User: The target is bacterial 8-oxo-dGTP diphosphatase: MPITVTAAVIIDENKRLFLAKRKKNDTLGGFWEFPGGKLEPGEKPDKCLEREIKEELDFEIRAKAPFNFSYFEYGNKKILLLAYLCEYISGEARALECDDFGFFEKNDIASSKMPIAPADVALLNEIIERGLIK
The starting nanobody is: QVQLVESGGGLVQAGGSLRLSCAASGSIDPTGSRGWYRQAPGKQRELVATIFDDGDAKYADSVKGRFTISRDNAKNTVYLQMNSLKPEDTAVYYCRHAEFVNYILVPYWGQGTQVTVSS

In silico complex, binder last:
């Protein structure tokens, strides 16, 4: 059975996408991903996402609408990634559970210095294909 | 076109109360977020309170327990009840509505209403 993981799609007023860098010692350390986390039993995905972002980044968001989902396999591990369009509400982001974060344009993301977690690539490609970021 | 009109600002003594209203006209997404921001002279505009379509609300720490945001969906109006006002609450208060249009967050702002709290 796949692990359900929530993902925040946060695009600022300059059409840049928020991404976070996984901690060096974690699985896929150094890879960039949509912030979010595992859905807990009985938890609604939008509330899960709001909680995870506050805990990991001290950042207030509102998960407003479904964006899309993506299924991915890391060998034996099966991931169902549920992405939500999110509104930034308040707070200055702090790297509480990641090594780095920021808002990025297409050219930043295409850089070889910014490897994207494989499970997140399909959703990122859709964001770019729809012209949601510059 | 969405238009937001604030009312209820003015001059009040410290410890007093004011109630701000923000009426929205035009085609408005009822699931959009509604809120109040304020800007004091020489400062950046800051969040005061936001209310969502499910009635959940978030407040700046500086106003928690003193200010209450509410909405009347039938009138497309959002209110900010401001109690125990302090001189540091002096600012221009702006109403905001934000909704997603084709995956893009689109904000709308009111013209602002002055709130002045004298000591």
């Amino acid at each position: 059975m796949p692990i359900t993981v929530t993902a925040a799609v946060i695009i600022d007023e300059n059409k840049r996408l928020f991404l976070a860098k996984r901690k060096k010692n974690d699985t896929l350390g150094g890879f960039w991903e949509f912030p979010g986390g595992k859905l807990e039993p009985g938890e609604k995905p939008d509330k899960c996402l709001e909680r995870e972002i506050k805990e990991e980044l001290d950042f207030e968001i509102r998960a407003k609408a479904p964006f899309n989902f993506s299924y991915f396999e890391y060998g034996n591990k099966k991931i169902l990634l549920l992405a939500y369009l999110c509104e930034y509400i308040s707070g200055e982001a702090r790297a509480l559970e990641c090594d780095d974060f920021g808002f990025f344009e297409k050219n930043d993301i295409a850089s070889s210095k910014m490897p994207i977690a494989p499970a997140d690539v399909a959703l990122l490609n859709e964001i770019i294909e729809r012209g949601l970021i510059k | 076109q969405v238009q937001l009109v604030e009312s209820g600002g003015g001059l009040v003594q410290a410890g007093g109360s004011l109630r701000l209203s923000c009426a929205a006209s035009g085609s408005i997404d009822p699931t959009g977020s509604r809120g109040w921001y304020r800007q004091a002279p020489g400062k950046q505009r800051e969040l005061v309170a936001t209310i969502f379509d499910d009635g959940d609300a978030k407040y700046a720490d500086s106003v928690k327990g003193r200010f209450t945001i509410s909405r009347d969906n039938a009138k497309n109006t959002v209110y900010l009840q401001m109690n125990s006002l302090k001189p540091e609450d002096t600012a221009v208060y702006y109403c905001r509505h934000a909704e997603f249009v084709n995956y893009i967050l689109v904000p709308y702002w009111g013209q602002g209403t002055q709130v002045t709290v004298s000591s």
Where does it sit, numbering each chain sequentially?

Advisor: It covers target strand residues E60, R62, K64, F67, L85, E87 and I89 and their surroundings. The nanobody's CDR1 hydrogen-bonds to K64 and E87, its CDR2 forms salt bridges with K47, E60 and R62, and its CDR3 pairs with E87 and lays aromatic rings on the surface around L85.

All structures and effects here are computed, and none has been confirmed by experiment. Each step is compared with the template, the best design so far.

User: What does F100Q do in CDR3?

Advisor: The modelled interface deteriorates. Binder F100 rests against target K64, L85 and C86, whereas the glutamine variant has no reliable pose. A flexible, polar amide is probably a poor substitute for a ring on this largely nonpolar patch.

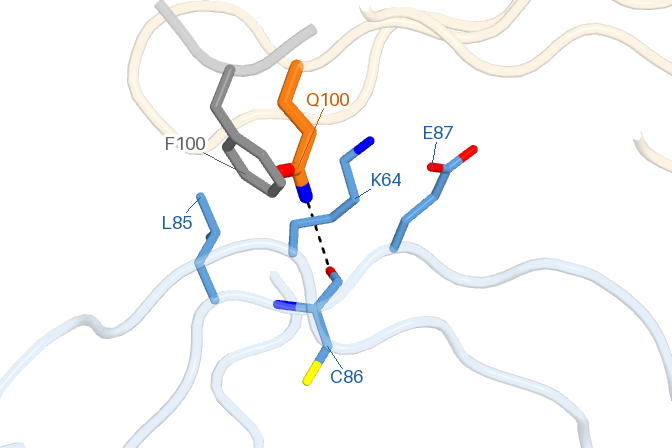
F100Q near target K64, L85, C86 and E87, with the old side chain gray, the new one orange and target residues blue. These views use one predicted model apiece and draw its polar contacts as dashes; the description keeps to bonds found in a majority of the models.

User: And F100V?

Advisor: Predicted binding is weaker, again without a dependable pose. Valine is hydrophobic but short and branched, so covering target K64, L85 and C86 seems to require the right size and shape too.

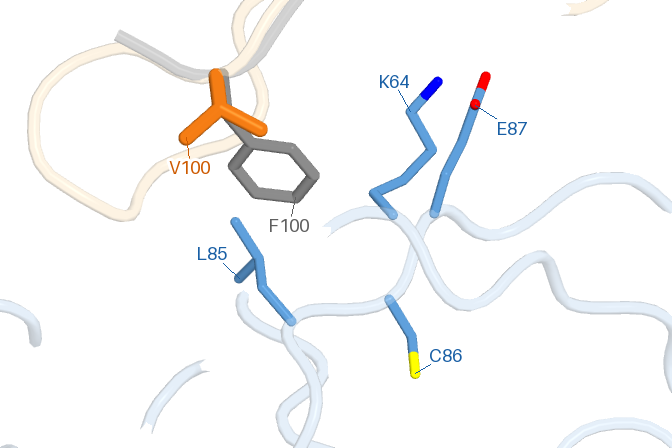
F100V beside target K64, L85, C86 and E87.

User: What about A98T, also in CDR3?

Advisor: The predicted effect is negative. Binder A98 only grazes target E87, and the threonine variant cannot be placed with confidence. Extra bulk may disturb the loop, though the contacts do not establish that.

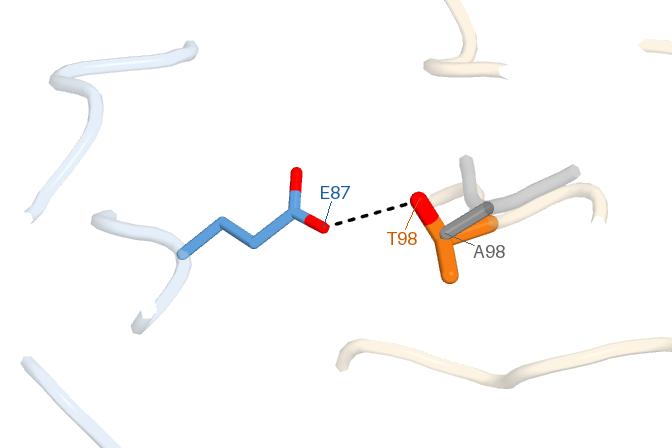
A98T near target E87.

User: How does D56E fare in CDR2?

Advisor: The score is essentially unchanged, so the template keeps D56. The longer glutamate retains the salt bridge to target R62 and also reaches K47, but binder D54 loses its own bridge to K47. One acid apparently just takes over from another.

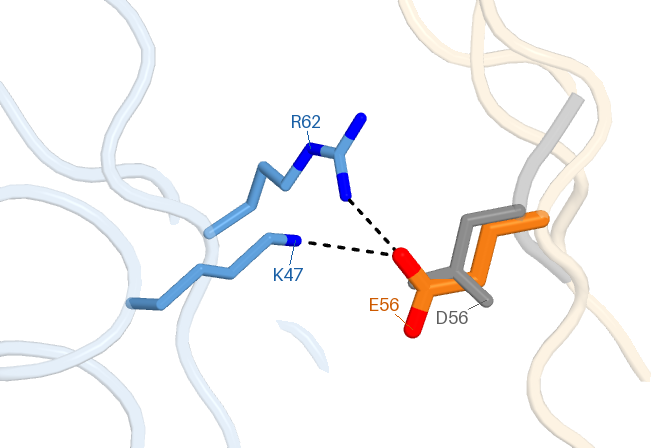
D56E with target K47 and R62.

User: What happens with K58H in CDR2?

Advisor: The modelled interface improves, and H58 enters the template. Lysine forms a salt bridge with target E60 and leans on I89. Histidine lies against both and hydrogen-bonds to S90. Elsewhere, binder I104 gains contact with target L132, while binder D54 loses its bridge to K47. A compact polar ring may suit this mixed surface better than a long, mobile charge.

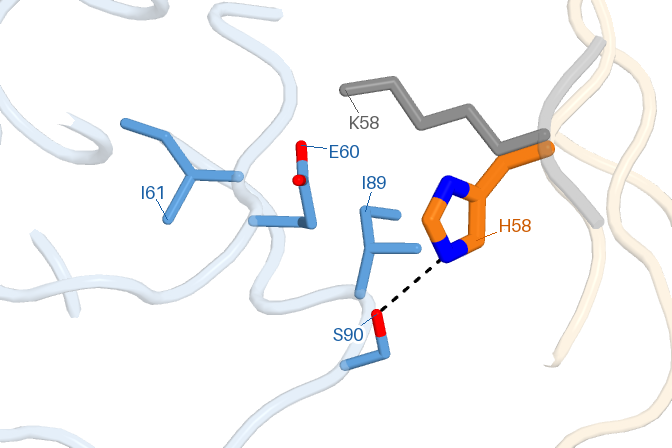
K58H among target E60, I61, I89 and S90.

User: What of F52I in CDR2 together with I104L in CDR3?

Advisor: The pair is predicted to weaken binding. In the template, binder F52 touches target R62 and I89, and binder I104 touches L132. Both replacements stay hydrophobic but change shape, and no trustworthy pose emerges. Neither can be blamed individually.

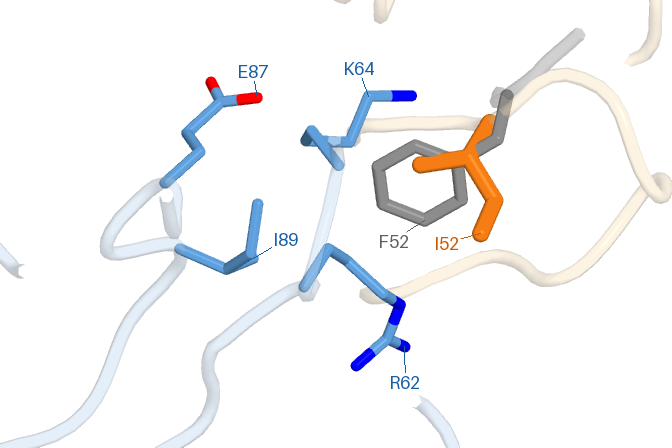
F52I near target R62, K64, E87 and I89.

User: And S33T in CDR1?

Advisor: The predicted effect is neutral, and the template stays as it is. Serine hydrogen-bonds to target E87. Threonine keeps that bond, adds one to K64 and presses against E87, yet these additions bring no clear gain.

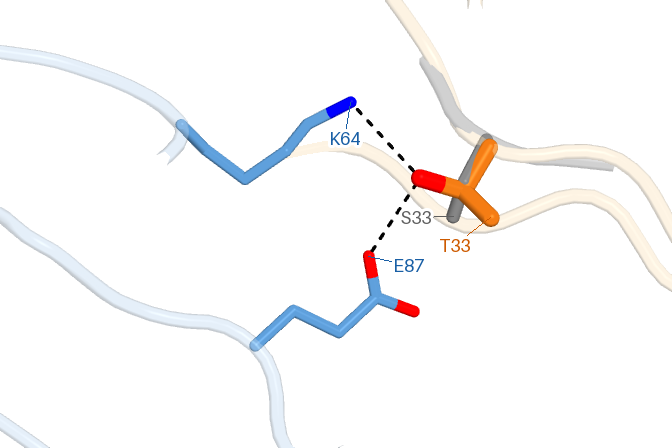
S33T with target K64 and E87.

User: What does F52Q do?

Advisor: Predicted binding is stronger, so Q52 is carried forward. Glutamine gives up the ring's contact with target I89, stays against R62 and hydrogen-bonds to K64. Binder D54 also loses its salt bridge to R62. A neutral amide plausibly fits here because it can accept a hydrogen bond from a basic neighbor without adding charge.

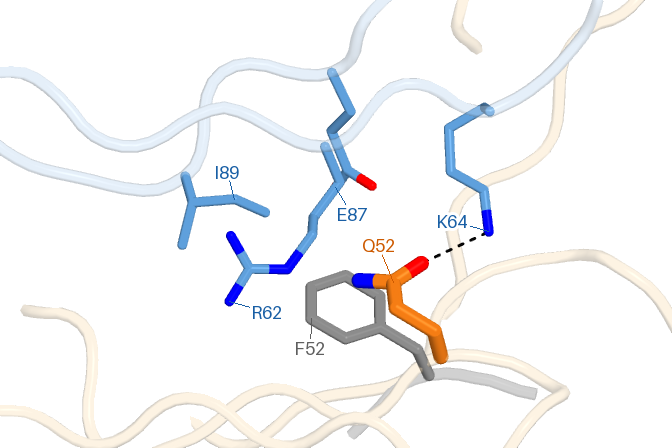
F52Q among target R62, K64, E87 and I89.

User: How about Y103R in CDR3?

Advisor: It is inferior by the score. Tyrosine nestles among target F67, L85, R130 and L132 and hydrogen-bonds to R130. Arginine keeps F67 and L85 and finds a salt bridge to target E126, but loses the other contacts and brings positive charge close to R130. Repulsion and the missing ring probably outweigh the new bridge.

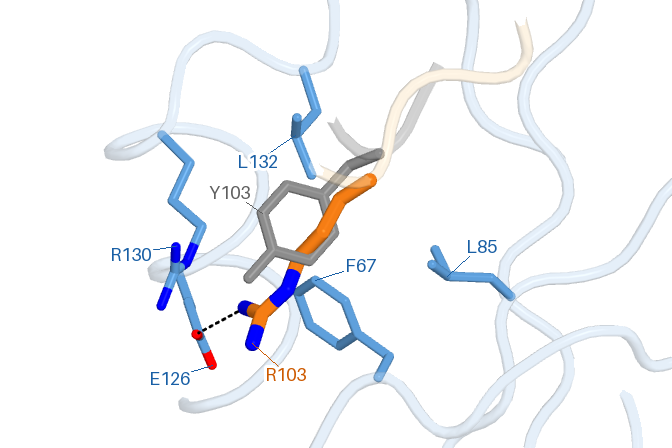
Y103R with target F67, L85, E126, R130 and L132.

User: What about R34M in CDR1 plus P107K in CDR3?

Advisor: Together they are predicted to strengthen binding, and both join the template. Binder position 34 has no lasting target contact before or after. P107 has none either, but lysine there forms a salt bridge with E13 in a target loop. That bridge is a plausible contributor, although methionine could act indirectly and neither mutation is seen alone.

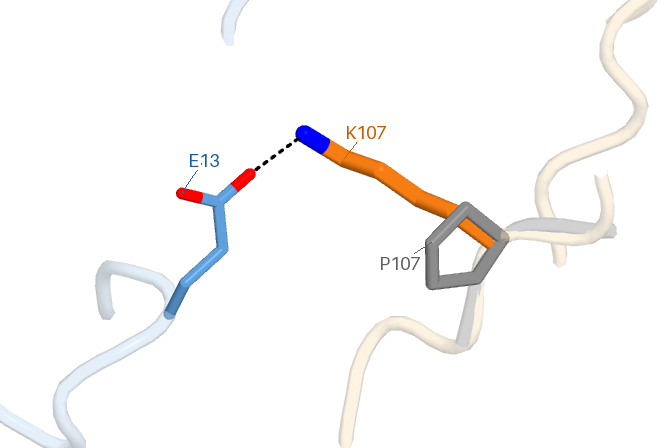
P107K and target E13.

User: And T50K in CDR2 with A98T?

Advisor: The modelled interface deteriorates sharply. Binder T50 only brushes target I89, as A98 does E87. Now K50 forms a salt bridge with E87, and T98 hydrogen-bonds to it. Binder D54 regains R62, but binder H58 loses its E60 contact and merely rests on S90 without the hydrogen bond. Crowding around E87 may shift the fit. A98T is unfavorable alone on an earlier template, but each mutation's share here is unknown.

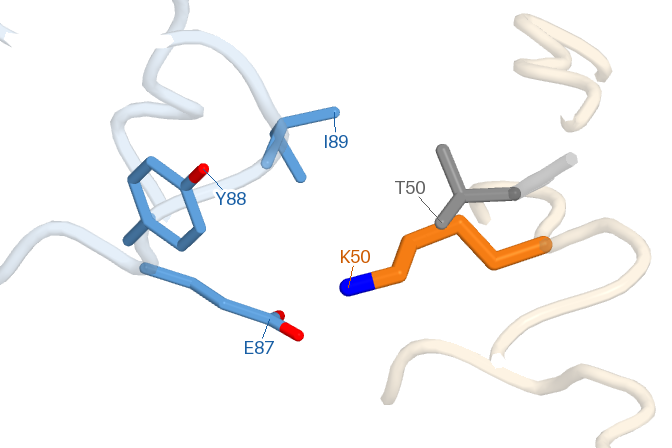
T50K near target E87, Y88 and I89.

User: What does F100Y do?

Advisor: Predicted binding is much weaker. Tyrosine retains phenylalanine's contacts with target K64, L85 and C86 and adds a hydrogen bond to the C86 backbone, so the contacts do not explain the drop. Perhaps burying a hydroxyl costs more than that bond repays.

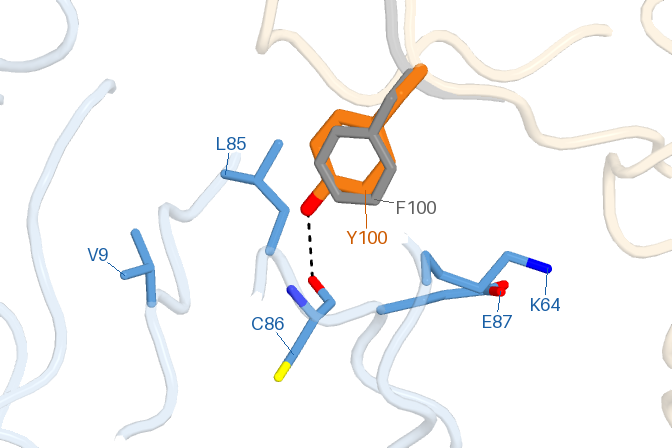
F100Y among target V9, K64, L85, C86 and E87.

User: How do T50I and Y103R fare together?

Advisor: The predicted effect is negative. Isoleucine makes fuller contact with target I89 than threonine does, and binder D54 recovers its bridge to R62. Arginine covers the same target residues as tyrosine, F67, L85, R130 and L132, but again sets like charges together at R130. Its earlier result makes Y103R the likelier cause, leaving T50I's own effect open.

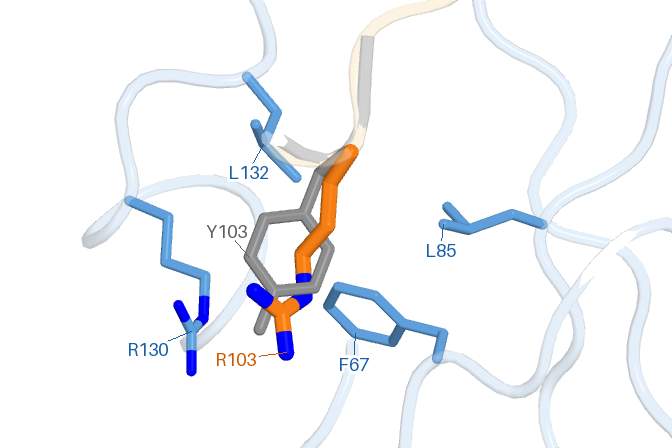
Y103R beside target F67, L85, R130 and L132.

User: What about S33T with N102D in CDR3?

Advisor: This pair is superior by the score, and the template takes both. As before, T33 keeps serine's hydrogen bond to target E87, packs against it and bonds to K64. Binder N102 skims target L132, while D102 has no persistent contact. Since S33T alone is neutral on an earlier template, the gain could come from N102D, the combination or the changed background. The contacts do not settle it.

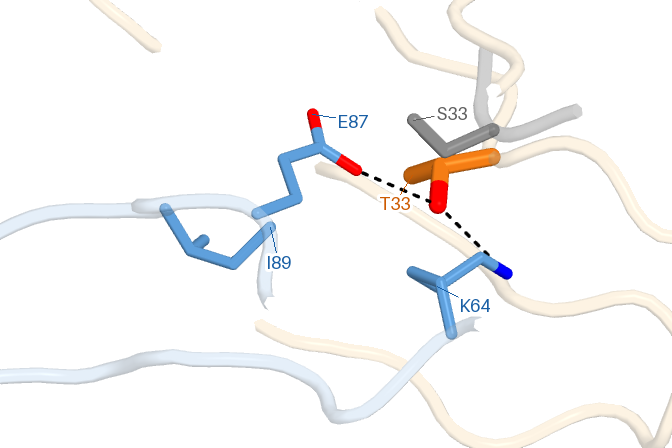
S33T with target K64, E87 and I89.

User: And Q52D with H58Y?

Advisor: They are predicted to weaken binding greatly. Aspartate replaces glutamine's hydrogen bond to target K64 with salt bridges to R62 and K64. Tyrosine keeps histidine's contacts and also packs against target S90. Binder T50 and the D56 backbone gain hydrogen bonds to R62, and binder D53 pairs with K64. However, binder T33 loses its hold on K64 and E87, suggesting that CDR2 gains at CDR1's expense.

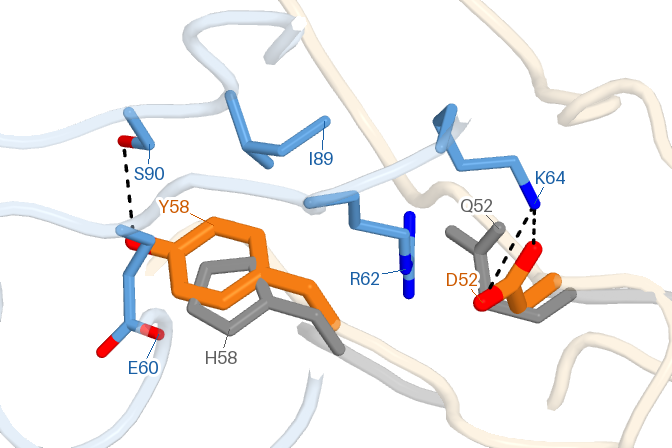
H58Y and Q52D with target E60, R62, K64, I89 and S90.

User: What does Q52D do alone?

Advisor: The modelled interface again deteriorates severely, so this mutation suffices for a large loss. D52 forms salt bridges with target K47 and R62, and glutamine's bond to K64 is gone. Binder D53, D54 and D56 gain contacts with K64, K47 and R62, respectively, while T33 again lets go of K64 and E87. Another acid in this already acidic loop probably rearranges the interface unfavorably.

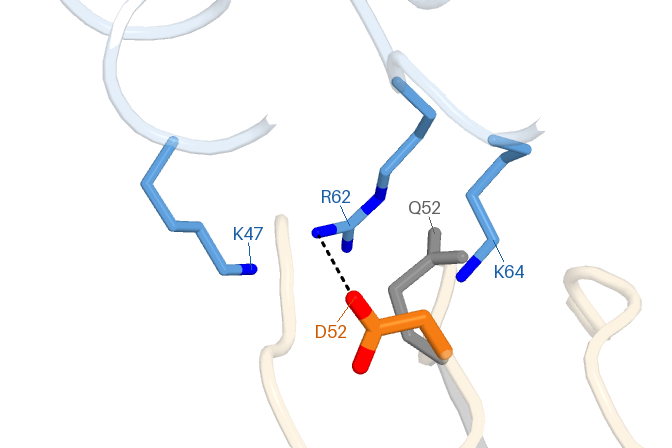
Q52D with target K47, R62 and K64.

User: What about T50R with Y103W?

Advisor: The variant is far inferior by the score and has no credible pose. It enlarges both binder T50, which just touches target I89, and Y103, whose ring sits among F67, L85, R130 and L132. Tryptophan also lacks the hydroxyl available for bonding to R130. Either mutation might overfill its space, but their effects cannot be separated.

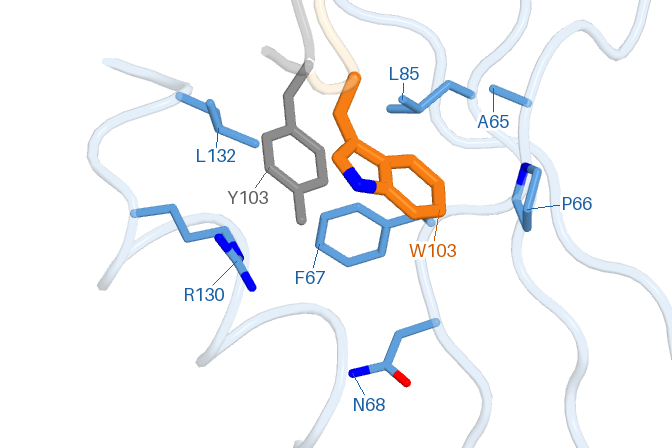
Y103W, laid onto the earlier design's pose, near target A65, P66, F67, N68, L85, R130 and L132.

User: Which design is best overall?

Advisor: The template carrying S33T, R34M, F52Q, K58H, N102D and P107K: QVQLVESGGGLVQAGGSLRLSCAASGSIDPTGTMGWYRQAPGKQRELVATIQDDGDAHYADSVKGRFTISRDNAKNTVYLQMNSLKPEDTAVYYCRHAEFVDYILVKYWGQGTQVTVSS

Its predicted binding is far stronger than the starting design's, though its modelled interface is only moderately confident.

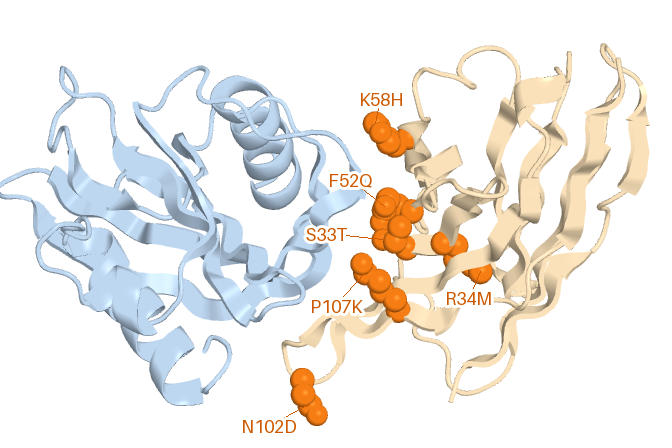
The final complex, with the target pale blue, the binder pale orange and side chains that differ from the start as orange spheres.

User: What does this target want from a binder?

Advisor: The predictions favor phenylalanine at binder position 100, against target K64, L85 and C86, and tyrosine at 103, among F67, L85, R130 and L132. In CDR2 they favor neutral glutamine at 52 for R62 and K64, histidine at 58 for E60, I89 and S90, and an acid at 56 for K47 and R62, despite nearby E50.

Target E87 is held by binder R96, L105 and a small hydroxyl side chain at 33, while the binder's T31 backbone bonds to K64. Lysine at 107 reaches target E13, though it is favored only as a pair with M34, just as D102 is with T33.

The predictions argue against glutamine, valine or tyrosine at 100, arginine at 103, threonine at 98 and aspartate at 52. Long basic residues at 50 are suspect, but appear only in combinations. Extra salt bridges and hydrogen bonds do not guarantee stronger predicted binding here, particularly when existing contacts are displaced.